# Mutating a nanobody against a DUF2493 domain-containing protein

Target, a DUF2493 domain-containing protein from Eubacteriales: MQKKRREKAVKLAIVGSRTMGEEFYELLEKNVPNGVTTILSGGAKGADSLARRVAQERKIPLEEILPNYKIFGKMAPIVRNREIVQKADLVLCLWDGASPGTRNVIALCMELNKPFQLLEPEL

Starting nanobody, numbered sequentially rather than by an antibody scheme: QVQLQESGGGLVQPGGSLRLSCAASGSISSFNMMGWYRQAPGKQRELVAAIIGRSFLSYADSVKGRFTISRDNAKNTVYLQMNSLKPEDTAVYYCTAQRRGEVETYWGQGTQVTVSS

This is the structural model for those sequences.
Amino acid sequence: MQKKRREKAVKLAIVGSRTMGEEFYELLEKNVPNGVTTILSGGAKGADSLARRVAQERKIPLEEILPNYKIFGKMAPIVRNREIVQKADLVLCLWDGASPGTRNVIALCMELNKPFQLLEPEL
Amino acid sequence: QVQLQESGGGLVQPGGSLRLSCAASGSISSFNMMGWYRQAPGKQRELVAAIIGRSFLSYADSVKGRFTISRDNAKNTVYLQMNSLKPEDTAVYYCTAQRRGEVETYWGQGTQVTVSS
């Protein structure tokens, strides 16, 4: 039954605020859908560290997409965020309600009609 | 299932104003995003304005300074105040929303805005 092993590639971007520490790992992990074949991340602190832990614990390949300041200068984080959103099938955002980088990703998801789920752990 | 109902569209002269309303069938406090998109004939649908999370407002560059999005939680309604209207603002305007913790985006039926002399 060889054809049963062939699954569709599903790329999940995990993005979020640098302020999202390990106390939010369980919230993030329980919202990661089954069938994810690649996790995309920005390679920063906070939520991106949690994404690395999810990838390790679930044994899912991690692709970190870093800003290229040499080519894009001050625009590098914006260009990187667009690349992440474009590559993803779904974007999972862990947002403190304030961080500008995560706001940019949410706005990009809406602009590009990319499915996203916003996790905002504070009341 | 969330139902969204737009109202307030119509015909207006250039430089005029309109206020669009979007009534939701449930409490809008459960949404982590509400917004407005528009689609003109022969063009792709584009984001106009959104409220993201508690209070972050996002606007398309083409409407900044002219359009204002707001909400009234008590009436479960989101508004789009459109001032200084131009012929290029002519489109069907759609209300959208996403419930907290969900991926699904809900859409209204749309309301026509026509800006013409």
């Amino acid at each position: 039954m060889q054809k049963k092993r062939r699954e569709k590639a599903v790329k999940l971007a995990i993005v979020g605020s640098r302020t999202m520490g390990e106390e939010f790992y369980e919230l993030l992990e329980k919202n990661v859908p089954n069938g994810v074949t690649t996790i995309l991340s920005g390679g920063a602190k906070g939520a991106d560290s949690l994404a690395r832990r999810v990838a390790q614990e679930r044994k899912i390949p991690l692709e970190e997409i870093l800003p290229n300041y040499k080519i894009f200068g001050k625009m590098a984080p914006i260009v990187r965020n667009r690349e992440i959103v474009q590559k993803a099938d779904l974007v999972l955002c862990l947002w403190d309600g304030a961080s500008p980088g995560t706001r940019n990703v949410i706005a990009l998801c809406m602009e590009l009609n990319k499915p996203f789920q916003l996790l905002e752990p504070e009341l | 299932q969330v139902q969204l109902q737009e109202s307030g569209g119509g015909l207006v002269q250039p430089g005029g104003s309109l206020r669009l309303s979007c009534a939701a069938s449930g409490s809008i406090s459960s949404f982590n995003m509400m917004g407005w998109y528009r689609q003109a004939p022969g063009k792709q649908r584009e984001l106009v304005a959104a409220i993201i999370g508690r209070s972050f407002l996002s606007y398309a560059d083409s409407v900044k300074g002219r359009f204002t999005i707001s909400r009234d939680n008590a009436k479960n309604t989101v508004y789009l105040q459109m001032n200084s209207l131009k012929p290029e603002d002519t489109a069907v305007y759609y209300c959208t929303a996403q419930r907290r913790g969900e991926v699904e985006t809900y859409w209204g039926q749309g309301t026509q805005v026509t800006v013409s002399s």

All structures and binding effects described here were predicted by computation, not measured.

## S58N

Ser58, in the binder's CDR2, only grazed Ala107 on a target helix. Per the model, S58N probably enhanced recognition of the target. Asn58 rested against Ala107, perhaps because its longer side chain bridged a gap that serine left open. The binder's Phe56 also gained contact with target Trp95, while its Gln98 stopped packing against target Phe116. This mutant became the incumbent, the best design so far and the basis for further mutations.

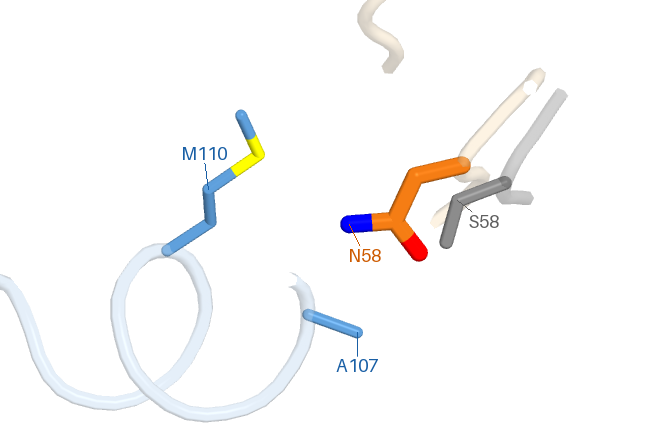
S58N near target Ala107 and Met110, with the old side chain in gray, the new one in orange and target residues in blue. Only one of the repeated predictions is pictured each time, with dashes for its possible hydrogen bonds; only those that persist from model to model count as bonds in the text.

## Q98R

Gln98, in the binder's CDR3, hydrogen-bonded to the backbone of Phe116 on a target strand. With Q98R, the binder was predicted to grip the target about as well as before. Arginine kept that bond and also lay against Phe116. Meanwhile, binder Asn32 traded contact with target Leu118 for a hydrogen bond to Glu120, and binder Val103 left target Leu90. Gains and losses may have cancelled, and Gln98 stayed.

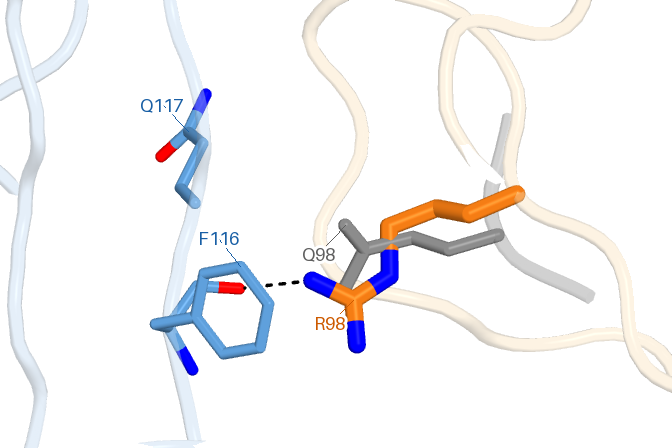
Q98R with target Phe116 and Gln117.

## N58G

The binder's Asn58 leaned on target Ala107. Predicted binding strength for the N58G mutant was far lower than for the incumbent. The model could not place this binder reliably, so its contacts could not be read. Glycine removes the side chain and loosens the backbone, and either might have contributed. Asn58 was retained.

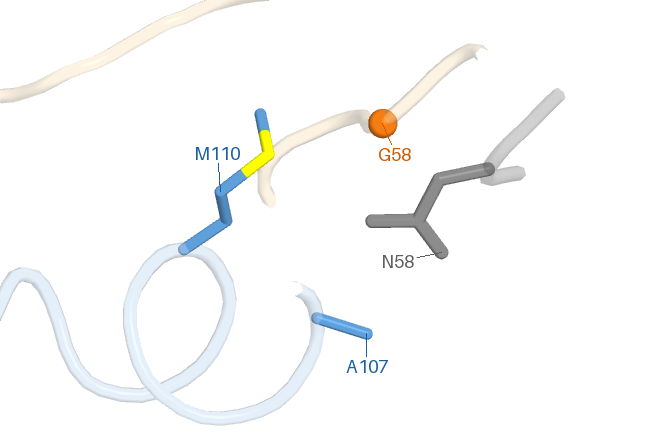
N58G with target Ala107 and Met110.

## E102A

Glu102, in the binder's CDR3, made only glancing contact with target Phe116 and Gln117. Modelled in complex with the target, the E102A mutant was seemingly a stronger binder. Alanine brushed the same residues and Leu118, too little to explain the gain. Possibly it helped to remove a long, charged side chain that had no partner at the interface. The incumbent now carried S58N+E102A.

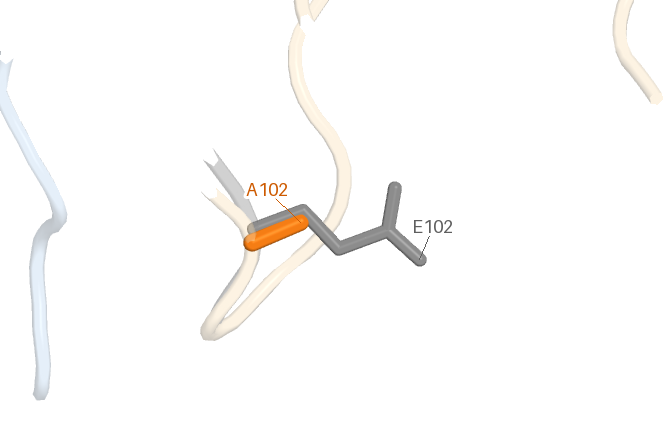
E102A, with no target residue close enough to be drawn.

## N58A

In this incumbent, binder Asn58 touched both Ala107 and Met110 of the target. The N58A mutant was predicted to be a much weaker binder. Ala58 made no lasting contact, and binder Phe56 lost target Ile106, although binder Tyr37 gained a hydrogen bond to the Met110 backbone. A methyl group was probably too short to reach the helix, so the incumbent stood.

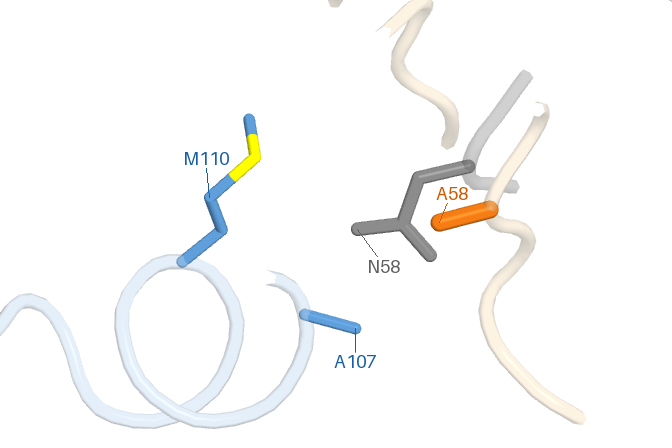
N58A with target Ala107 and Met110.

## N58D

This mutation put a negative charge where the binder's neutral Asn58 met target Ala107 and Met110. The N58D mutant's affinity was estimated to be lower than the incumbent's. The binder shifted, and Asp58 lay against target Arg103 in a salt bridge. Binder Leu47 and Ala50 came off Met110, while Tyr37 moved onto it and Ile52 reached target Trp95. The charge seems to have suited the nonpolar patch poorly, and the salt bridge did not compensate. Asn58 stayed.

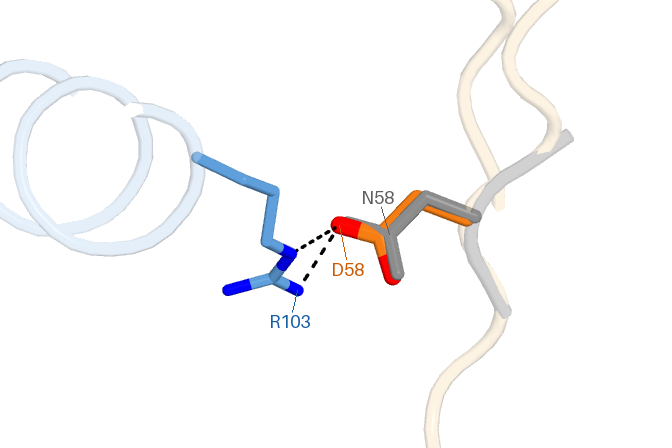
N58D with target Arg103, the old binder superimposed on the new pose.

## F56N

Phe56, in the binder's CDR2, nestled against target Trp95, Arg103 and Ile106. Per the model, F56N probably impaired recognition of the target. Asn56 still met Trp95 and Arg103 but not Ile106, and binder Asn58 lost both Ala107 and Met110. New contacts, including binder Ile52 with target Trp95, did not offset this. A small amide was presumably a poor substitute for a broad, nonpolar ring, and Phe56 was kept.

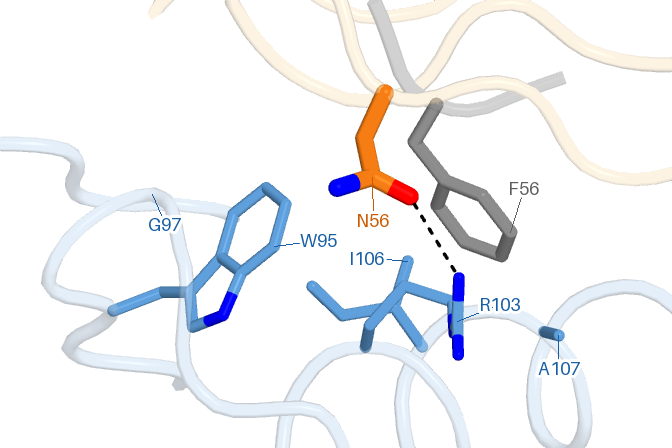
F56N with target Trp95, Gly97, Arg103, Ile106 and Ala107.

## G101R

Gly101, in the binder's CDR3, used its backbone to hydrogen-bond with target Gln117 and with the backbone of Leu118. With G101R, the binder's modelled grip on the target was about the same. Arg101 kept the Gln117 bond and lost the one to Leu118, but its side chain reached target Leu27 and Leu119 and bonded to the Glu120 backbone. That looked like an even exchange, and the incumbent kept Gly101.

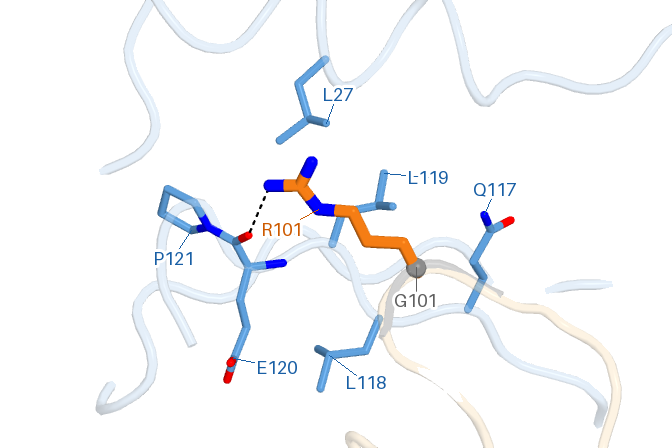
G101R with target Leu27, Gln117, Leu118, Leu119, Glu120 and Pro121.

## F56Y

This mutation added a hydroxyl to the binder's Phe56, the ring that touched target Trp95, Arg103 and Ile106. Computed binding strength for the F56Y mutant seemed lower than for the incumbent. Tyr56 held on to Trp95 and Arg103 but lost Ile106. The hydroxyl may have nudged the ring out of place, suggesting that aromatic character alone was not enough. The mutation was dropped.

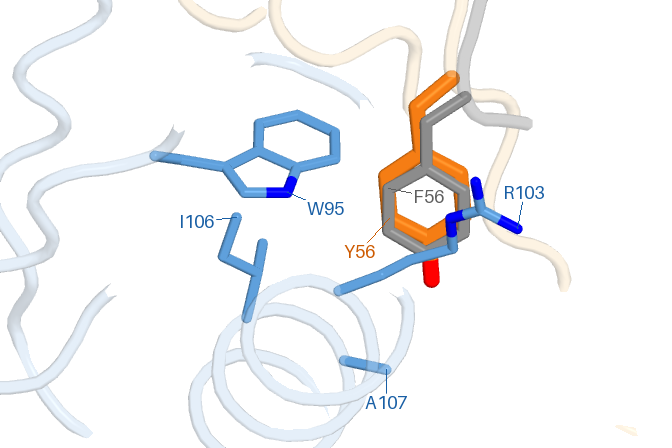
F56Y with target Trp95, Arg103, Ile106 and Ala107.

## N58L

The binder's Asn58, lying against target Ala107 and Met110, was replaced with a nonpolar residue of similar size. In the modelled complex, the N58L mutant was seemingly no different as a binder. Leucine made the same contacts, and binder Tyr37 gained a hydrogen bond to the Met110 backbone. This suggested that the position needed an uncharged side chain of sufficient reach more than it needed an amide. The incumbent was unchanged.

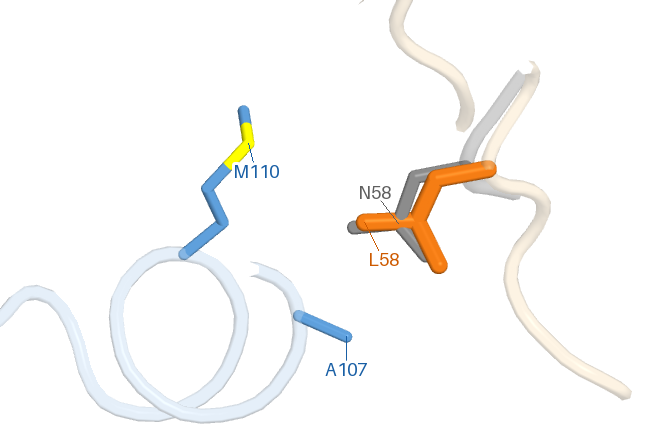
N58L with target Ala107 and Met110.

## I52M

Ile52, in the binder's CDR2, sat against Ile106 and Met110 on the target helix. The I52M mutant was predicted to bind far more weakly than the incumbent. Methionine touched the same residues, and binder Tyr37 gained a bond to the Met110 backbone, so the contacts did not account for the drop. One possibility is that stiff, branched isoleucine fitted the space better than a flexible, unbranched chain. Ile52 remained.

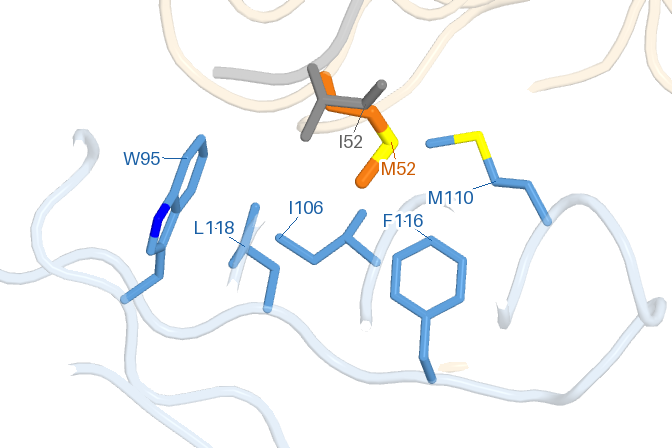
I52M with target Trp95, Ile106, Met110, Phe116 and Leu118.

## F56L

Here an aliphatic side chain replaced the binder's Phe56 beside target Trp95, Arg103 and Ile106. The F56L mutant's affinity was estimated to be far below the incumbent's. Leu56 kept Trp95 and Ile106 but lost Arg103, and the backbone of binder Arg45 lost its hydrogen bond to target Asn113. A flat ring can lie along an arginine in a way leucine cannot, which may explain why hydrophobicity alone fell short. Phe56 stayed, the only residue tried here that spanned all three partners.

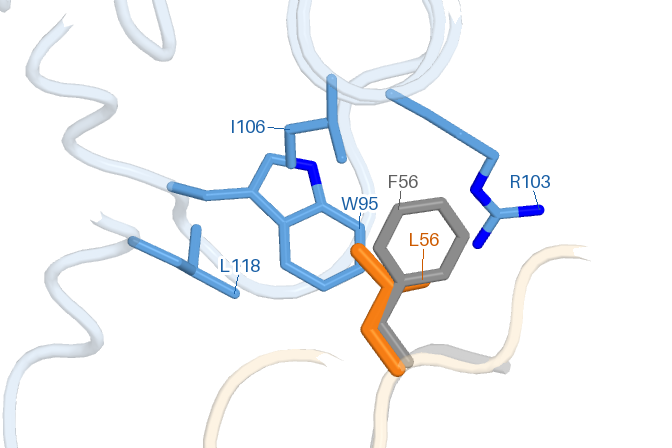
F56L with target Trp95, Arg103, Ile106 and Leu118, the old binder superimposed on the new pose.

## G53S

Gly53, in the binder's CDR2, had only marginal contact with Glu120 in a target loop. Per the model, G53S probably improved recognition of the target. Ser53 formed a hydrogen bond with Glu120, and the other contacts held. A small hydroxyl is a good partner for a carboxylate, and it apparently fitted without disturbing its neighbours. The incumbent became S58N+E102A+G53S.

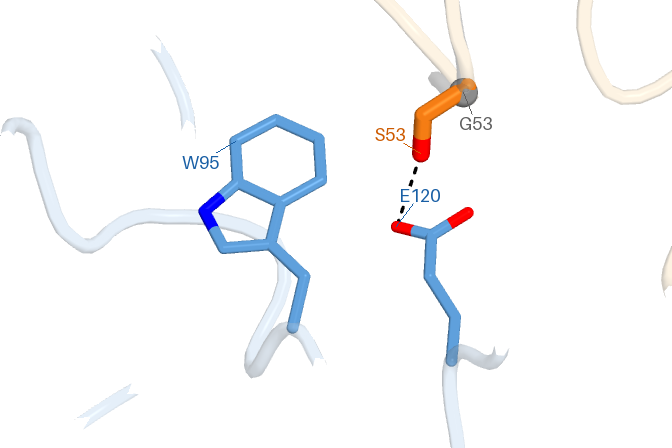
G53S with target Trp95 and Glu120.

## A50S

Ala50, in the binder's CDR2, lay against target Met110. With A50S, the binder was expected to grip the target less well. Serine still touched Met110, but binder Phe56 lost target Ile106 and binder Asn58 lost target Ala107. Binder Tyr37 and Gln98 gained contacts with the target's Met110 backbone and Phe116, respectively. A hydroxyl beside the nonpolar methionine may have unsettled the packing along the helix. Ala50 was retained.

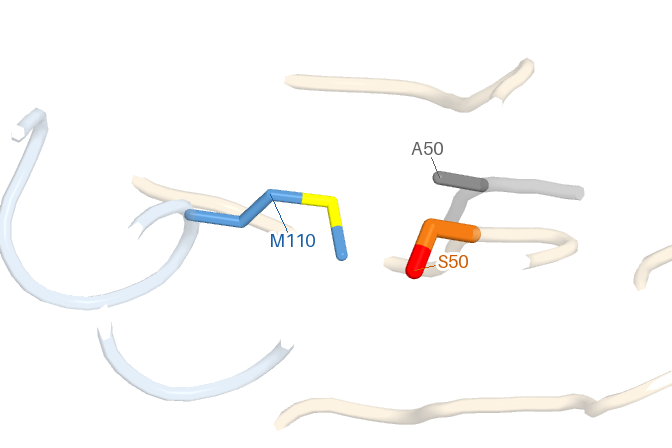
A50S with target Met110.

## G101S

The backbone of binder Gly101 was hydrogen-bonded to target Gln117 and Leu118. Predicted binding strength for the G101S mutant was far below that of the incumbent. The binder moved and both bonds disappeared, leaving Ser101 just skimming target Leu27 and Glu120, while binder Asn58 lost target Ala107. A side chain here may disturb the backbone's approach to the strand, and serine, unlike arginine, seemed too short to earn compensating contacts. Gly101 stayed.

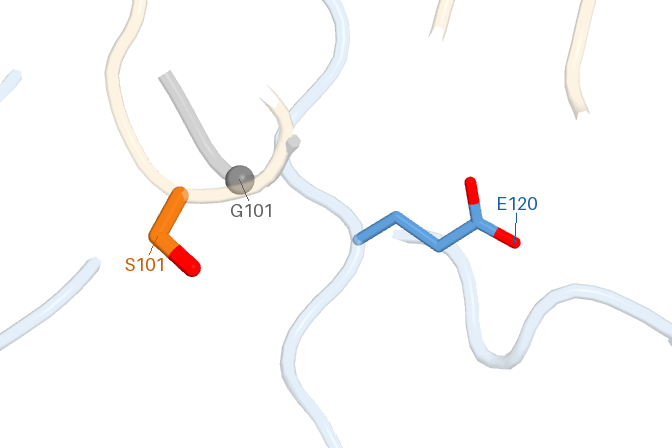
G101S with target Glu120, the old binder superimposed on the new pose.

## A102S

The binder's Ala102 lightly brushed target Phe116, Gln117 and Leu118. The modelled A102S mutant was seemingly as good a binder as the incumbent. Serine remained at the fringe of Phe116 and Gln117. Binder Gly101 lost its backbone bond to target Leu118, while binder Gln98 settled against Phe116. Either small, neutral residue appeared acceptable, consistent with the earlier gain having come from removing glutamate. The incumbent kept Ala102.

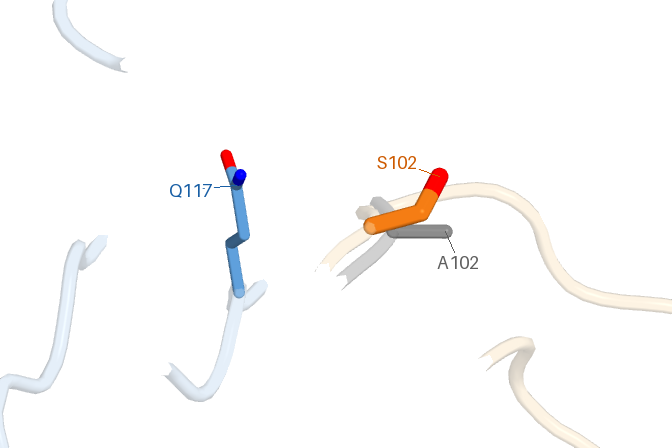
A102S with target Gln117.

## S53R

The binder's Ser53 was hydrogen-bonded to target Glu120. The S53R mutant was computed to be a weaker binder than the incumbent. Arg53 formed a salt bridge with Glu120, as did binder Arg100, and also pressed against target Trp95 and Leu118. However, binder Gly101 lost its backbone bond to Leu118. The bulky arginine may have crowded this region, costing more than the charge pairing returned. Ser53 was kept.

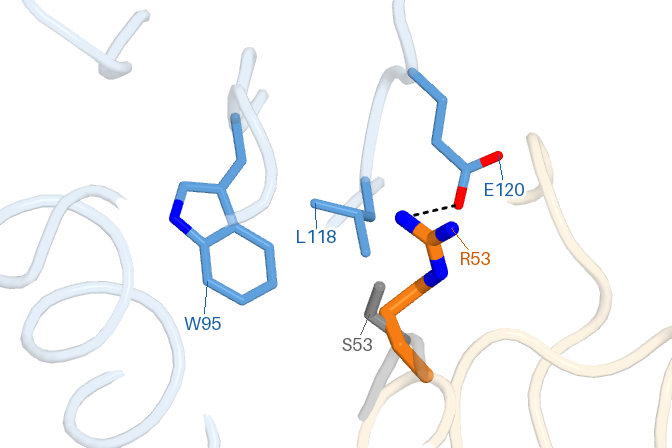
S53R with target Trp95, Leu118 and Glu120.

## N58L in the Ser53 background

Binder Asn58 still touched target Ala107 and Met110 when leucine was tried again, now alongside Ser53. The N58L mutant's affinity was estimated to be close to the incumbent's. Leu58 preserved both contacts, and binder Tyr37 gained packing against Met110 and a hydrogen bond to its backbone. Similar size probably let leucine stand in for asparagine once more, and the incumbent remained.

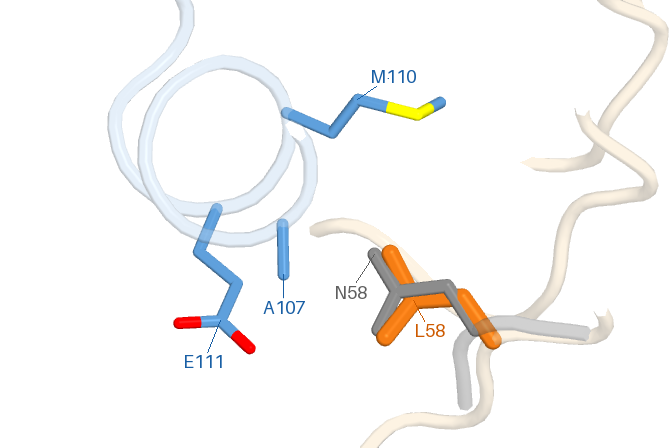
N58L with target Ala107, Met110 and Glu111.

## The resulting design

The best design overall was S58N+E102A+G53S. It was predicted to bind far better than the starting nanobody, and its interface was modelled with confidence.

Final sequence: QVQLQESGGGLVQPGGSLRLSCAASGSISSFNMMGWYRQAPGKQRELVAAIISRSFLNYADSVKGRFTISRDNAKNTVYLQMNSLKPEDTAVYYCTAQRRGAVETYWGQGTQVTVSS

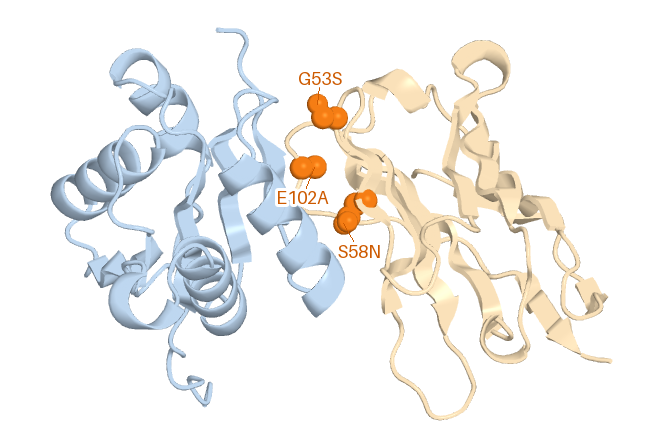
The whole final complex, with the target in pale blue, the binder in pale orange and the side chains that differ from the start as orange spheres.

## What this target wants from a binder

Along the target helix bearing Arg103, Ile106, Ala107 and Met110, the predictions favored close, uncharged packing. On the binder, that meant alanine at 50 beside Met110, branched isoleucine at 52 against Ile106 and Met110, and phenylalanine at 56 spanning Arg103, Ile106 and nearby Trp95. Position 58 needed a neutral side chain long enough to reach the helix, either asparagine or leucine. The binder's framework added Leu47 against target Met110 and a backbone bond from Arg45 to target Asn113.

Along target residues 116 to 120, the predictions favored well-placed hydrogen bonds: binder Gln98 to the Phe116 backbone, the binder Gly101 backbone to Gln117 and Leu118, and binder Ser53 to Glu120. Arginine was tolerated at 98 and 101 without benefit, and 102 did best small and neutral. Binder Asn32 and Val103, which were never varied, supplied packing against target Leu118 and against Leu90 and Gln117, respectively.

The predictions argued against glycine, alanine or aspartate at binder position 58, serine at 50 or 101, methionine at 52, arginine at 53, and asparagine, tyrosine or leucine at 56. Mutants with new salt bridges lost predicted affinity at both 53 and 58, so a charge pair is best avoided where it displaces existing packing or backbone bonds.